Biochemist: The target is bacterial ribosome-binding factor A: MAKIRTGRVGEQIKKELSLLIQTELKDPRIGFITVTGVDVTNDLSQAKVYLSVLGDEEQKTSSLKALDKANGYLRSELGKRIRLRHIPELIFKIDESIAYGSRIEKLLSDIDKDEK

The starting antibody Fv, numbered sequentially along each chain, is: VH: EVQLQESGPSLVKPSQTLSLTCSVTGDSVTSGYWSWIRKFPGNKLEYMGYISYSGSTYYHPSLKSRISITRDTSKNQHYLQLSSVTTEDTATYYCANGFLEYWGEGTLVTVSA VL: DIVLTQSPATLSVTPGDSVSLSCRASQSFEYNLHWYQQKSHESPRLLIKYLSVRASGIPSRFSGSGSGTDFTLSINSVETEDFGMYFCQQMIANSMTFGGGTKLEIK

Structure prediction before any mutation:
Amino acid sequence: MAKIRTGRVGEQIKKELSLLIQTELKDPRIGFITVTGVDVTNDLSQAKVYLSVLGDEEQKTSSLKALDKANGYLRSELGKRIRLRHIPELIFKIDESIAYGSRIEKLLSDIDKDEK
Amino acid sequence: EVQLQESGPSLVKPSQTLSLTCSVTGDSVTSGYWSWIRKFPGNKLEYMGYISYSGSTYYHPSLKSRISITRDTSKNQHYLQLSSVTTEDTATYYCANGFLEYWGEGTLVTVSA
Amino acid sequence: DIVLTQSPATLSVTPGDSVSLSCRASQSFEYNLHWYQQKSHESPRLLIKYLSVRASGIPSRFSGSGSGTDFTLSINSVETEDFGMYFCQQMIANSMTFGGGTKLEIK
């Protein structure tokens, strides 16, 4: 029950946040960023936002730093667009691989305990 | 308004290095991102890569062994070098800003013996 | 890489007609789909960014829509200045790719 609802909330955040990052942030350091996934905690207190960034490690770090500075703004804008009592805290993480391997390992870890 | 202009030779022999210059006005190459794109005969577009405000680069994986994008911040220019060219590298080459909002006029480069 | 397949390859129309150009992706994604116009002897011009946001100076007769893997550029009442090539483009994961283009030509 809660897992299905958090999955829907995660997909909604992914959709709206993808648009917000690309159209509303004016920081020229924001690069070519894709939100690859969003995992929301069961109590809806936190959302882990996974990002893919075109570039090397310096570019990944710089983009993450720019998003972290914009965290409060992004959360406020999500509140205007998503009907939730409480917008989760956003925790930005780099999706460390393109990829298939990293996402499969995460899915398998989630399955091990109680998630699918 | 951002304006971009490509310059360089229009004919390059196989196995040589293709070298192009993009001159930027209306913005600084030390702000944002600066891209190279090419259009092959038959209207196929390929994104080649970028150089960022800090000098960091991204290259398309298929070109990574042959491509270099650099810049000269004092001239407000960025450069494309593509080594070991073949006739398959014949294309119109464009420079653009990072989100491809502003494009140069393009320059046709023919690779021919 | 994500493959973008545009159809039709060529679309012949009379000015005043309304048309839809299709772009289909090999993989589902949300908003990183963009549309460019390239007229004869000109550089590409950004028309639509992020699925449905018109770029600055683009007339309201152009609109973008879609979801999942299916995306559409619509031109309401084609004008003579609209003839040329149209490309979709995506930027997701570690790739940036263009579709093969649709040529819009006068009938």
């Amino acid at each position: 029950m809660a897992k299905i609802r958090t999955g829907r909330v995660g997909e909604q955040i992914k959709k709206e946040l993808s648009l917000l990052i690309q159209t509303e942030l004016k920081d020229p350091r924001i690069g070519f960023i894709t939100v690859t996934g969003v995992d929301v905690t069961n109590d809806l207190s936190q959302a882990k936002v996974y990002l893919s960034v075109l570039g090397d490690e310096e570019q990944k770090t710089s983009s993450l730093k720019a998003l972290d500075k914009a965290n409060g703004y992004l959360r406020s804008e999500l509140g205007k667009r998503i009907r939730l009592r409480h917008i989760p805290e956003l925790i930005f993480k780099i999706d460390e691989s393109i990829a298939y391997g990293s996402r499969i390992e995460k899915l398998l870890s989630d399955i091990d305990k109680d998630e699918k | 308004e951002v304006q971009l202009q490509e310059s360089g030779p229009s004919l390059v022999k196989p196995s040589q290095t293709l070298s192009l210059t993009c001159s930027v006005t209306g913005d600084s190459v030390t702000s944002g991102y600066w891209s190279w794109i090419r259009k092959f005969p038959g209207n196929k577009l390929e994104y080649m890569g970028y150089i960022s405000y800090s000098g960091s680069t991204y290259y398309h994986p298929s070109l990574k062994s042959r491509i270099s994008i650099t810049r000269d911040t004092s001239k407000n220019q960025h450069y494309l070098q593509l080594s070991s060219v073949t006739t398959e590298d014949t294309a119109t080459y464009y420079c653009a800003n990072g989100f491809l909002e502003y494009w140069g006029e393009g320059t046709l480069v023919t690779v021919s013996a | 890489d994500i493959v973008l397949t545009q159809s039709p390859a060529t679309l012949s129309v009379t000015p005043g007609d309304s048309v839809s150009l299709s772009c289909r992706a090999s993989q589902s994604f949300e908003y990183n789909l963009h549309w460019y116009q390239q007229k004869s002897h000109e550089s590409p011009r950004l028309l639509i960014k992020y699925l449905s946001v018109r770029a600055s100076g683009i007339p309201s007769r152009f609109s973008g829509s879609g979801s999942g893997t299916d995306f559409t550029l619509s031109i309401n009442s084609v004008e003579t200045e609209d003839f040329g090539m149209y490309f979709c483009q995506q930027m997701i994961a570690n790739s940036m790719t263009f579709g093969g283009g649709t040529k819009l030509e006068i009938k």

Structural biologist: All structures and binding changes here come from computation, with no confirmation by measurement.

Biochemist: What happens to affinity with heavy-chain tyrosine 53 to glutamine, threonine 57 to lysine and glycine 98 to tyrosine, plus light-chain tyrosine 50 to asparagine?

Structural biologist: Tyr53, in CDR-H2, contacts target Arg29 and Ser62, and light-chain Tyr50 rests on target Gln22 and Thr23; the others only graze the target. Predicted affinity falls sharply. No reliable pose emerges to explain why.

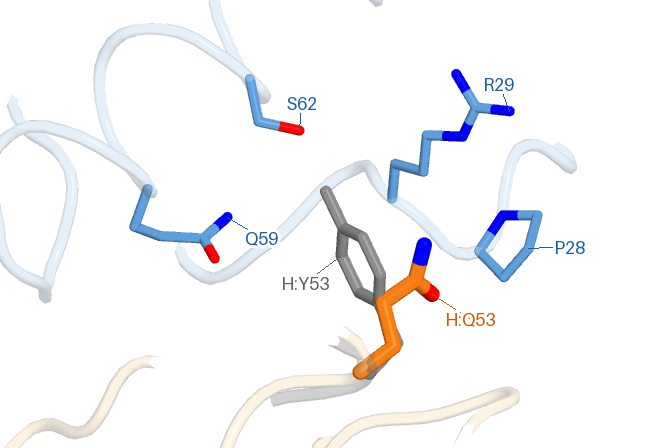
Heavy-chain tyrosine 53 to glutamine, overlaid on the earlier pose near target Arg29 and Ser62, with old side chain gray, new orange and target blue. Throughout, dashed lines are the polar contacts of just the one model drawn; the discussion ignores those that don't recur across predictions.

Biochemist: What is the expected effect of just heavy-chain tyrosine 53 to aspartate and glycine 98 to leucine?

Structural biologist: Tyr53 has those same contacts, and Gly98, in CDR-H3, brushes target Phe32. Binding is expected to diminish greatly, again without a dependable pose. Both variants remove a ring and enlarge a glycine, so either lost packing or crowding could be responsible.

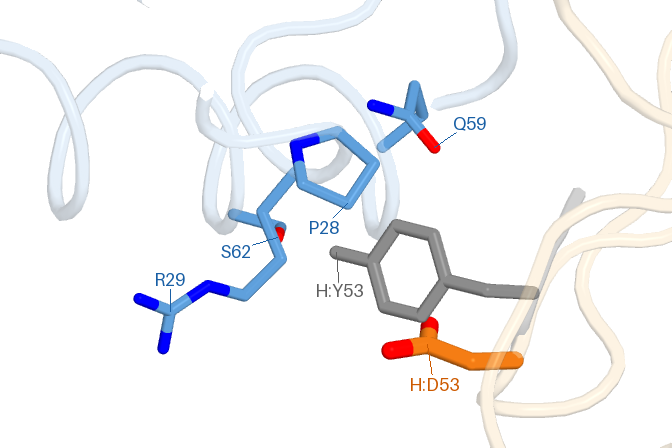
Heavy-chain tyrosine 53 to aspartate, near target Arg29 and Ser62.

Biochemist: How would binding shift with light-chain phenylalanine 29 to tyrosine and methionine 91 to leucine?

Structural biologist: Phe29, in CDR-L1, has no consistent contact; Met91, in CDR-L3, lies against target Phe32. Binding would probably strengthen, making this the current lead. Tyr29 reaches target Thr36 and Ile98, while Leu91 adds target Leu54 and a backbone hydrogen bond to target Thr34. Broader coverage of the target's strands may explain the gain.

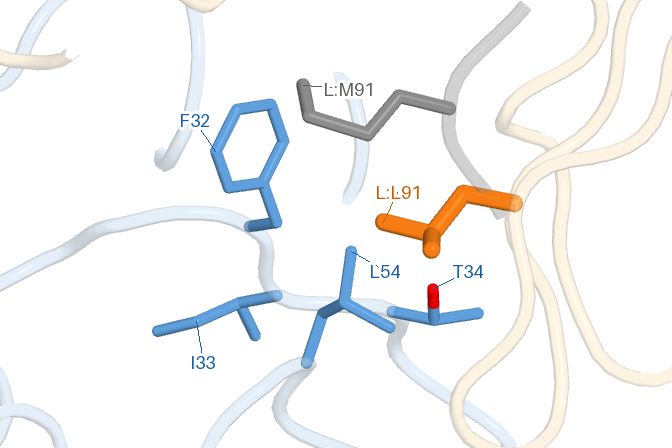
Light-chain methionine 91 to leucine, near target Phe32, Thr34 and Leu54.

Biochemist: What about heavy-chain tyrosine 33 to leucine, with light-chain tyrosine 31 to aspartate, tyrosine 50 to glutamine and leucine 91 to valine?

Structural biologist: Tyr33, in CDR-H1, covers target Gly31 and Phe32, Tyr31 and Tyr50 line a target helix, and Leu91 has the contacts just described. Predicted affinity drops steeply, with no trustworthy pose. Losing three rings at once plausibly removes too much surface.

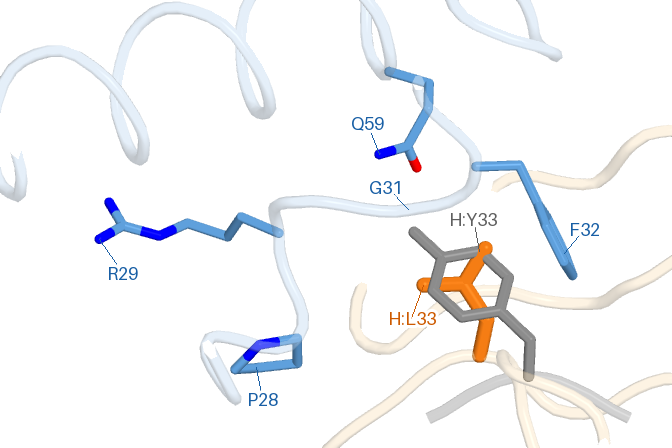
Heavy-chain tyrosine 33 to leucine, near target Gly31, Phe32 and Gln59.

Biochemist: What is expected from heavy-chain phenylalanine 99 to arginine with light-chain asparagine 32 to aspartate?

Structural biologist: Phe99, in CDR-H3, packs against target Gly31 and Phe32; Asn32 hydrogen-bonds to target Ile33's backbone and Thr34. Binding is expected to improve, and this becomes the current lead. Arg99 hydrogen-bonds to target Gln22, while Asp32 keeps the Thr34 bond and adds packing there. Arginine's long reach and polar tip may suit this spot, though either replacement could contribute.

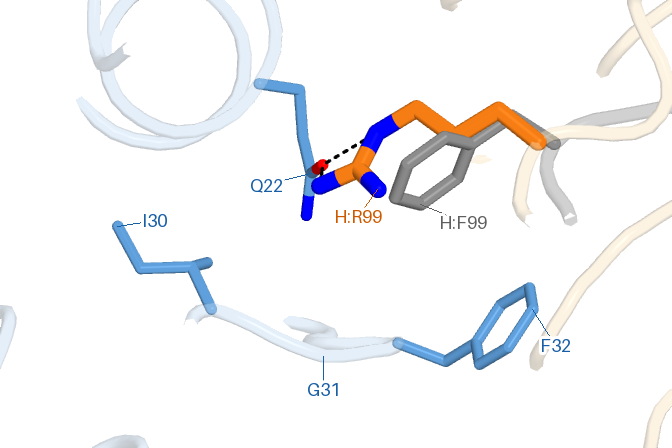
Heavy-chain phenylalanine 99 to arginine, near target Gln22, Gly31 and Phe32.

Biochemist: How would binding respond to heavy-chain tyrosine 33 to glutamine and serine 52 to valine?

Structural biologist: Tyr33 spans target Ile30 to Phe32 and hydrogen-bonds to target Arg29's backbone and Gln59, which Ser52 grazes. Binding would likely weaken greatly. The pose is uncertain, but glutamine may be a poor substitute for a broad ring.

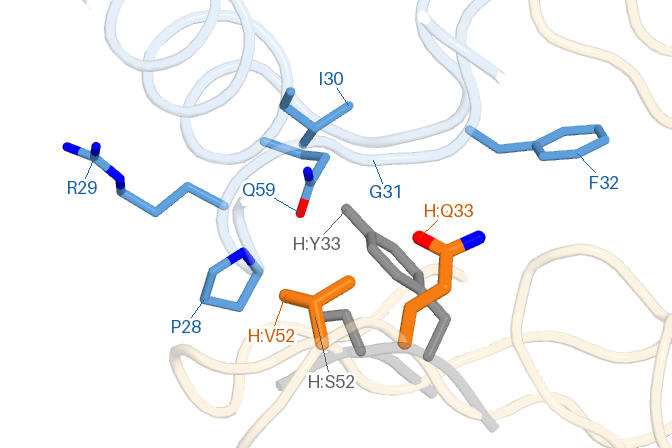
Heavy-chain tyrosine 33 to glutamine and serine 52 to valine, near target Arg29, Phe32 and Gln59.

Biochemist: What do heavy-chain tyrosine 50 to phenylalanine and serine 52 to glycine do to affinity?

Structural biologist: This Tyr50, in CDR-H2, packs against target Phe32 and Leu54 and hydrogen-bonds to Leu54's backbone; Ser52 skims target Gln59. Predicted affinity is much reduced. Phe50 retains the packing but cannot make that bond, Gly52 loses contact, and heavy-chain Tyr33 loses its bond to target Arg29. The missing hydroxyl may matter, as may glycine's flexibility.

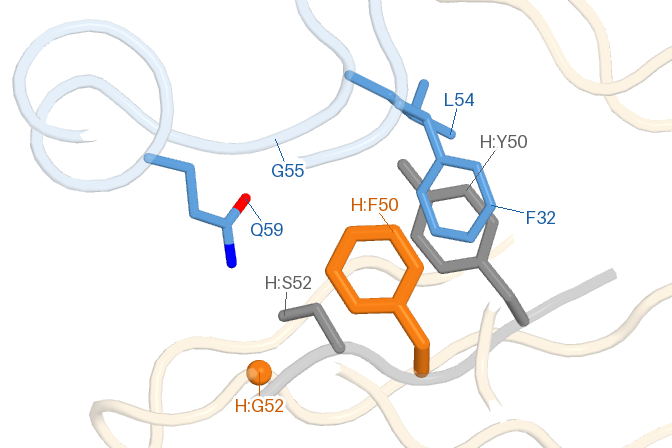
Heavy-chain tyrosine 50 to phenylalanine and serine 52 to glycine, near target Phe32, Leu54 and Gln59.

Biochemist: What should we expect from heavy-chain tyrosine 33 to methionine with light-chain alanine 93 to valine?

Structural biologist: Tyr33 still links the target's Arg29 loop to Gln59; Ala93 lightly touches target Ser52 and Ile98. Binding is expected to diminish greatly. Val93 engages both neighbors more fully, but Met33 keeps only target Gly31. Losing tyrosine's ring and hydrogen bonds seems to outweigh that gain.

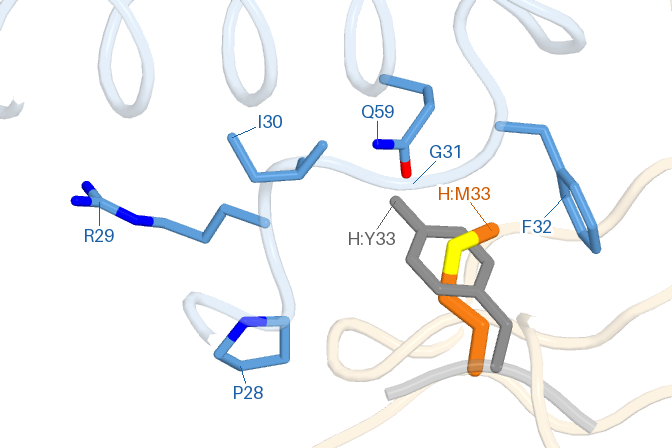
Heavy-chain tyrosine 33 to methionine, near target Arg29, Gly31 and Gln59.

Biochemist: How would binding shift with heavy-chain serine 54 to asparagine and serine 56 to arginine, plus light-chain leucine 91 to tryptophan and serine 95 to leucine?

Structural biologist: Both heavy-chain serines hydrogen-bond to target Glu58. Leu91 contacts target Phe32 through Thr34 and Leu54, which Ser95 grazes. Binding would probably strengthen, and this is now the current lead. Arg56 forms salt bridges with target Asp56 and Glu58, and Asn54 bonds to target Gln59. Trp91 keeps Phe32 and adds hydrogen bonds to target Ile33's backbone and Thr34; Leu95 remains peripheral. Charge pairing and extra hydrogen bonds may both help.

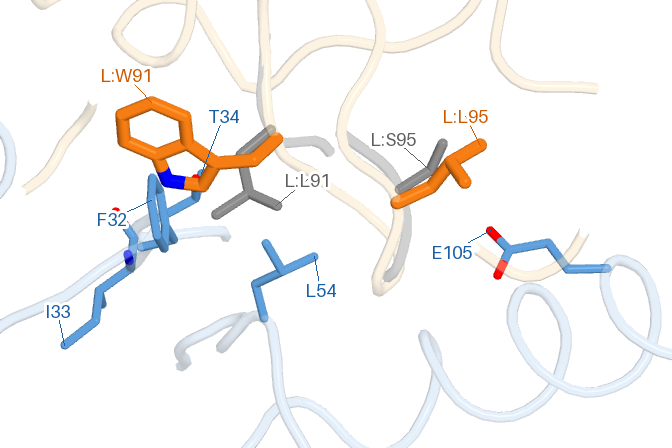
Light-chain leucine 91 to tryptophan and serine 95 to leucine, with the old binder overlaid on the new pose, near target Phe32, Thr34 and Leu54.

Biochemist: What happens to affinity with heavy-chain glycine 32 to methionine and tyrosine 33 to glutamate?

Structural biologist: Gly32 brushes target Pro28, while Tyr33 holds target Arg29, Gly31, Phe32 and Gln59. Predicted affinity drops sharply. Met32 finds no stable partner, Glu33 keeps only Phe32, and the pose shifts, breaking heavy-chain Arg56's salt bridge to target Asp56. Again, losing the tyrosine is a likely cause.

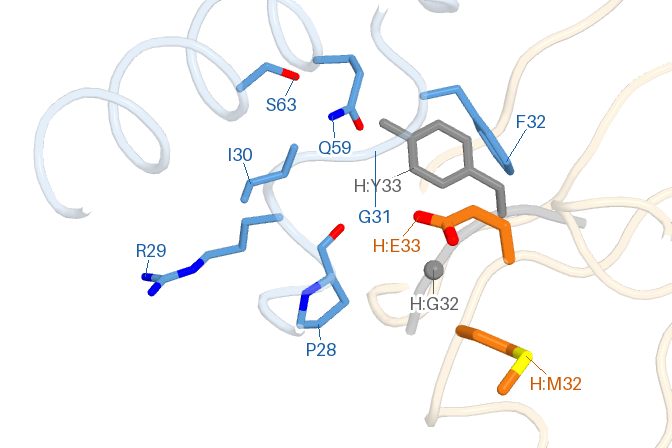
Heavy-chain tyrosine 33 to glutamate and glycine 32 to methionine, near target Pro28, Phe32 and Gln59.

Biochemist: What is the expected effect of heavy-chain asparagine 54 to glycine with light-chain tyrosine 31 to leucine?

Structural biologist: Asn54 bonds to target Gln59; Tyr31, in CDR-L1, lies against target Lys15 and Ser18. Binding is expected to diminish. Neither new residue holds a contact, and nearby light-chain contacts with target Thr34 and Thr36 loosen, despite a new salt bridge from light-chain Glu30 to target Lys14. The smaller residues may simply fall short.

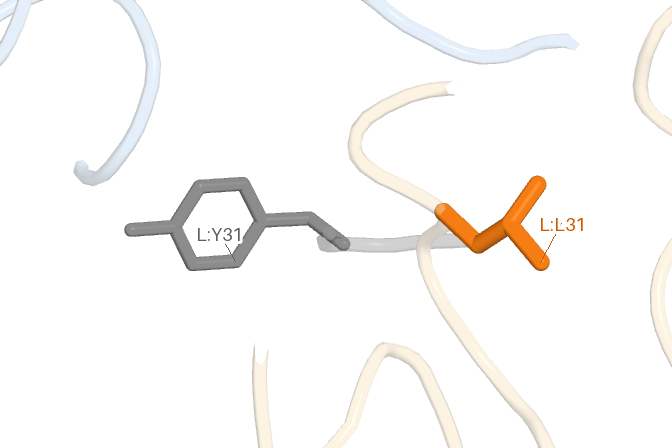
Light-chain tyrosine 31 to leucine, with the old binder overlaid on the new pose and no target residue close enough to draw.

Biochemist: How would binding change with heavy-chain serine 52 to phenylalanine, plus light-chain tyrosine 29 to phenylalanine, tyrosine 31 to tryptophan and tyrosine 50 to tryptophan?

Structural biologist: Ser52 now bonds to target Gln59, Tyr29 covers target Thr34 and Thr36, and the other tyrosines meet target Lys15, Ser18 and Gln22. Binding would likely weaken greatly. No credible pose results, so crowding by larger rings is only a guess.

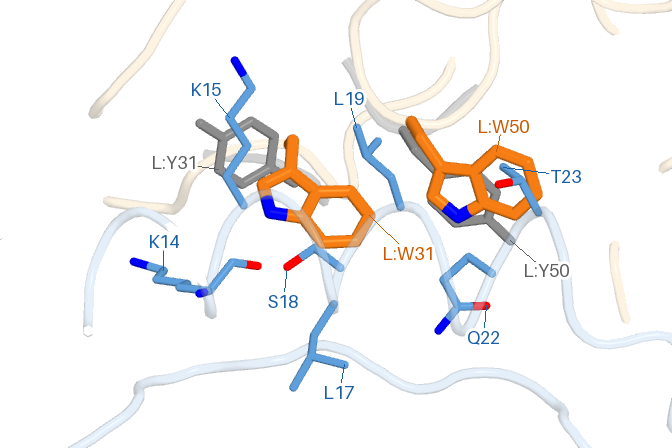
Light-chain tyrosines 31 and 50 to tryptophan, overlaid on the earlier pose near target Lys15, Ser18 and Gln22.

Biochemist: What do light-chain tyrosine 50 to histidine and methionine 96 to phenylalanine do to affinity?

Structural biologist: Tyr50, in CDR-L2, packs against and hydrogen-bonds to target Gln22; Met96 touches target Phe32 and Leu54. Predicted affinity is about unchanged, so the current lead stays. His50 loses the bond, but both replacements preserve the packing, which may be what counts here.

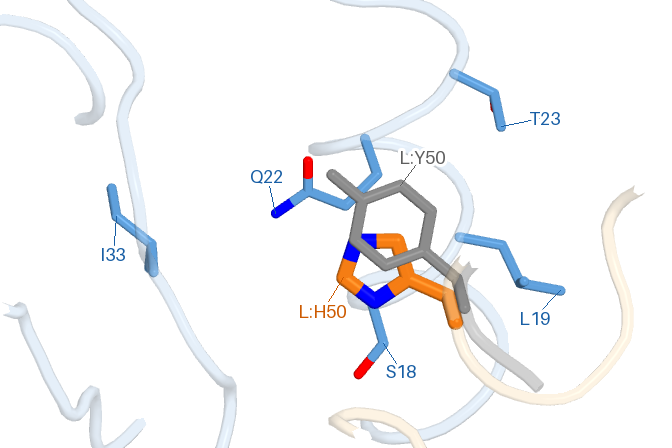
Light-chain tyrosine 50 to histidine, near target Leu19, Gln22 and Thr23.

Biochemist: What is expected from heavy-chain tyrosine 33 to isoleucine and arginine 99 to lysine, with light-chain tyrosine 50 to leucine and asparagine 94 to aspartate?

Structural biologist: Both tyrosines keep their earlier contacts. Arg99 now hydrogen-bonds to the backbone of target Gln22, Ile30 and Gly31, and Asn94 to that of target Gly55. Binding is expected to diminish. Ile33 and Leu50 still pack, but Lys99 and Asp94 only skim the surface. All four lose their hydrogen bonds, the probable cause; lysine cannot reproduce arginine's spread of donors.

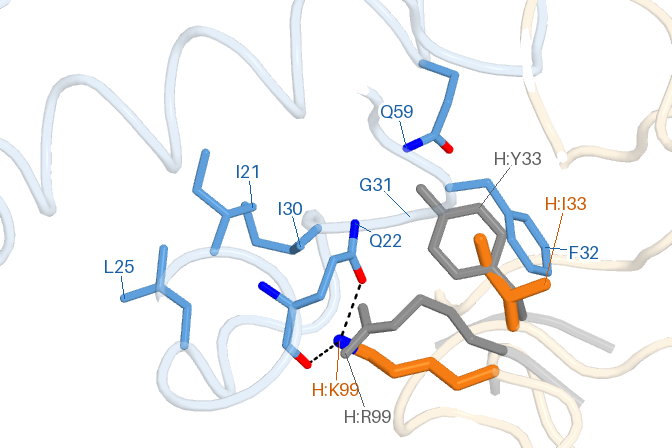
Heavy-chain tyrosine 33 to isoleucine and arginine 99 to lysine, near target Gln22, Gly31 and Phe32.

Biochemist: How would binding shift with heavy-chain arginine 56 to tyrosine and light-chain leucine 95 to tyrosine?

Structural biologist: Arg56 pairs with target Asp56 and Glu58; Leu95 grazes target Leu54. Binding would likely weaken. Tyr56 packs against Glu58 without the salt bridges, Tyr95 stays peripheral, and light-chain Asn94 loses its bond to target Gly55. This acidic patch seems to prefer a positive charge.

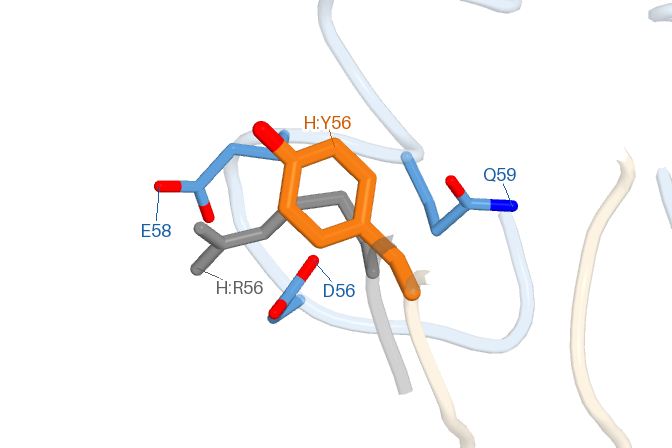
Heavy-chain arginine 56 to tyrosine, near target Asp56 and Glu58.

Biochemist: Which design comes out best overall?

Structural biologist: The current lead, combining the third, fifth and ninth variants, is predicted to bind far better than the start: VH: EVQLQESGPSLVKPSQTLSLTCSVTGDSVTSGYWSWIRKFPGNKLEYMGYISYNGRTYYHPSLKSRISITRDTSKNQHYLQLSSVTTEDTATYYCANGRLEYWGEGTLVTVSA VL: DIVLTQSPATLSVTPGDSVSLSCRASQSYEYDLHWYQQKSHESPRLLIKYLSVRASGIPSRFSGSGSGTDFTLSINSVETEDFGMYFCQQWIANLMTFGGGTKLEIK

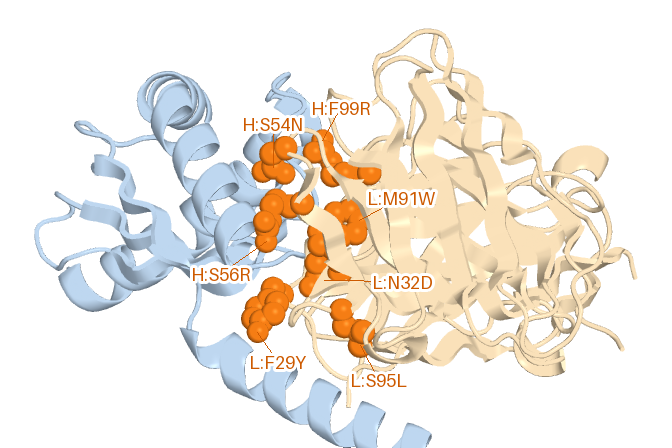
The final complex, with target pale blue, binder pale orange and side chains differing from the start as orange spheres.

Biochemist: What does this target want from a binder?

Structural biologist: The predictions favor surrounding target Phe32 with aromatic and hydrophobic side chains that can also hydrogen-bond to nearby backbone: heavy-chain Tyr33 and Tyr50 and light-chain Trp91, supported by light-chain Met96 or phenylalanine there. They favor arginine at heavy-chain 56 for target Asp56 and Glu58, and at heavy-chain 99 for the backbone around target Gly31. Heavy-chain Ser52, Tyr53 and Asn54 supply polar partners for target Gln59, while light-chain Tyr29 and Tyr31 cover the neighboring strand and helix.

They disfavor replacing heavy-chain Tyr33, stripping hydrogen-bonding groups, and adding bulk at heavy-chain 52 or 98. Since every variant combines replacements, each single-position preference remains an inference.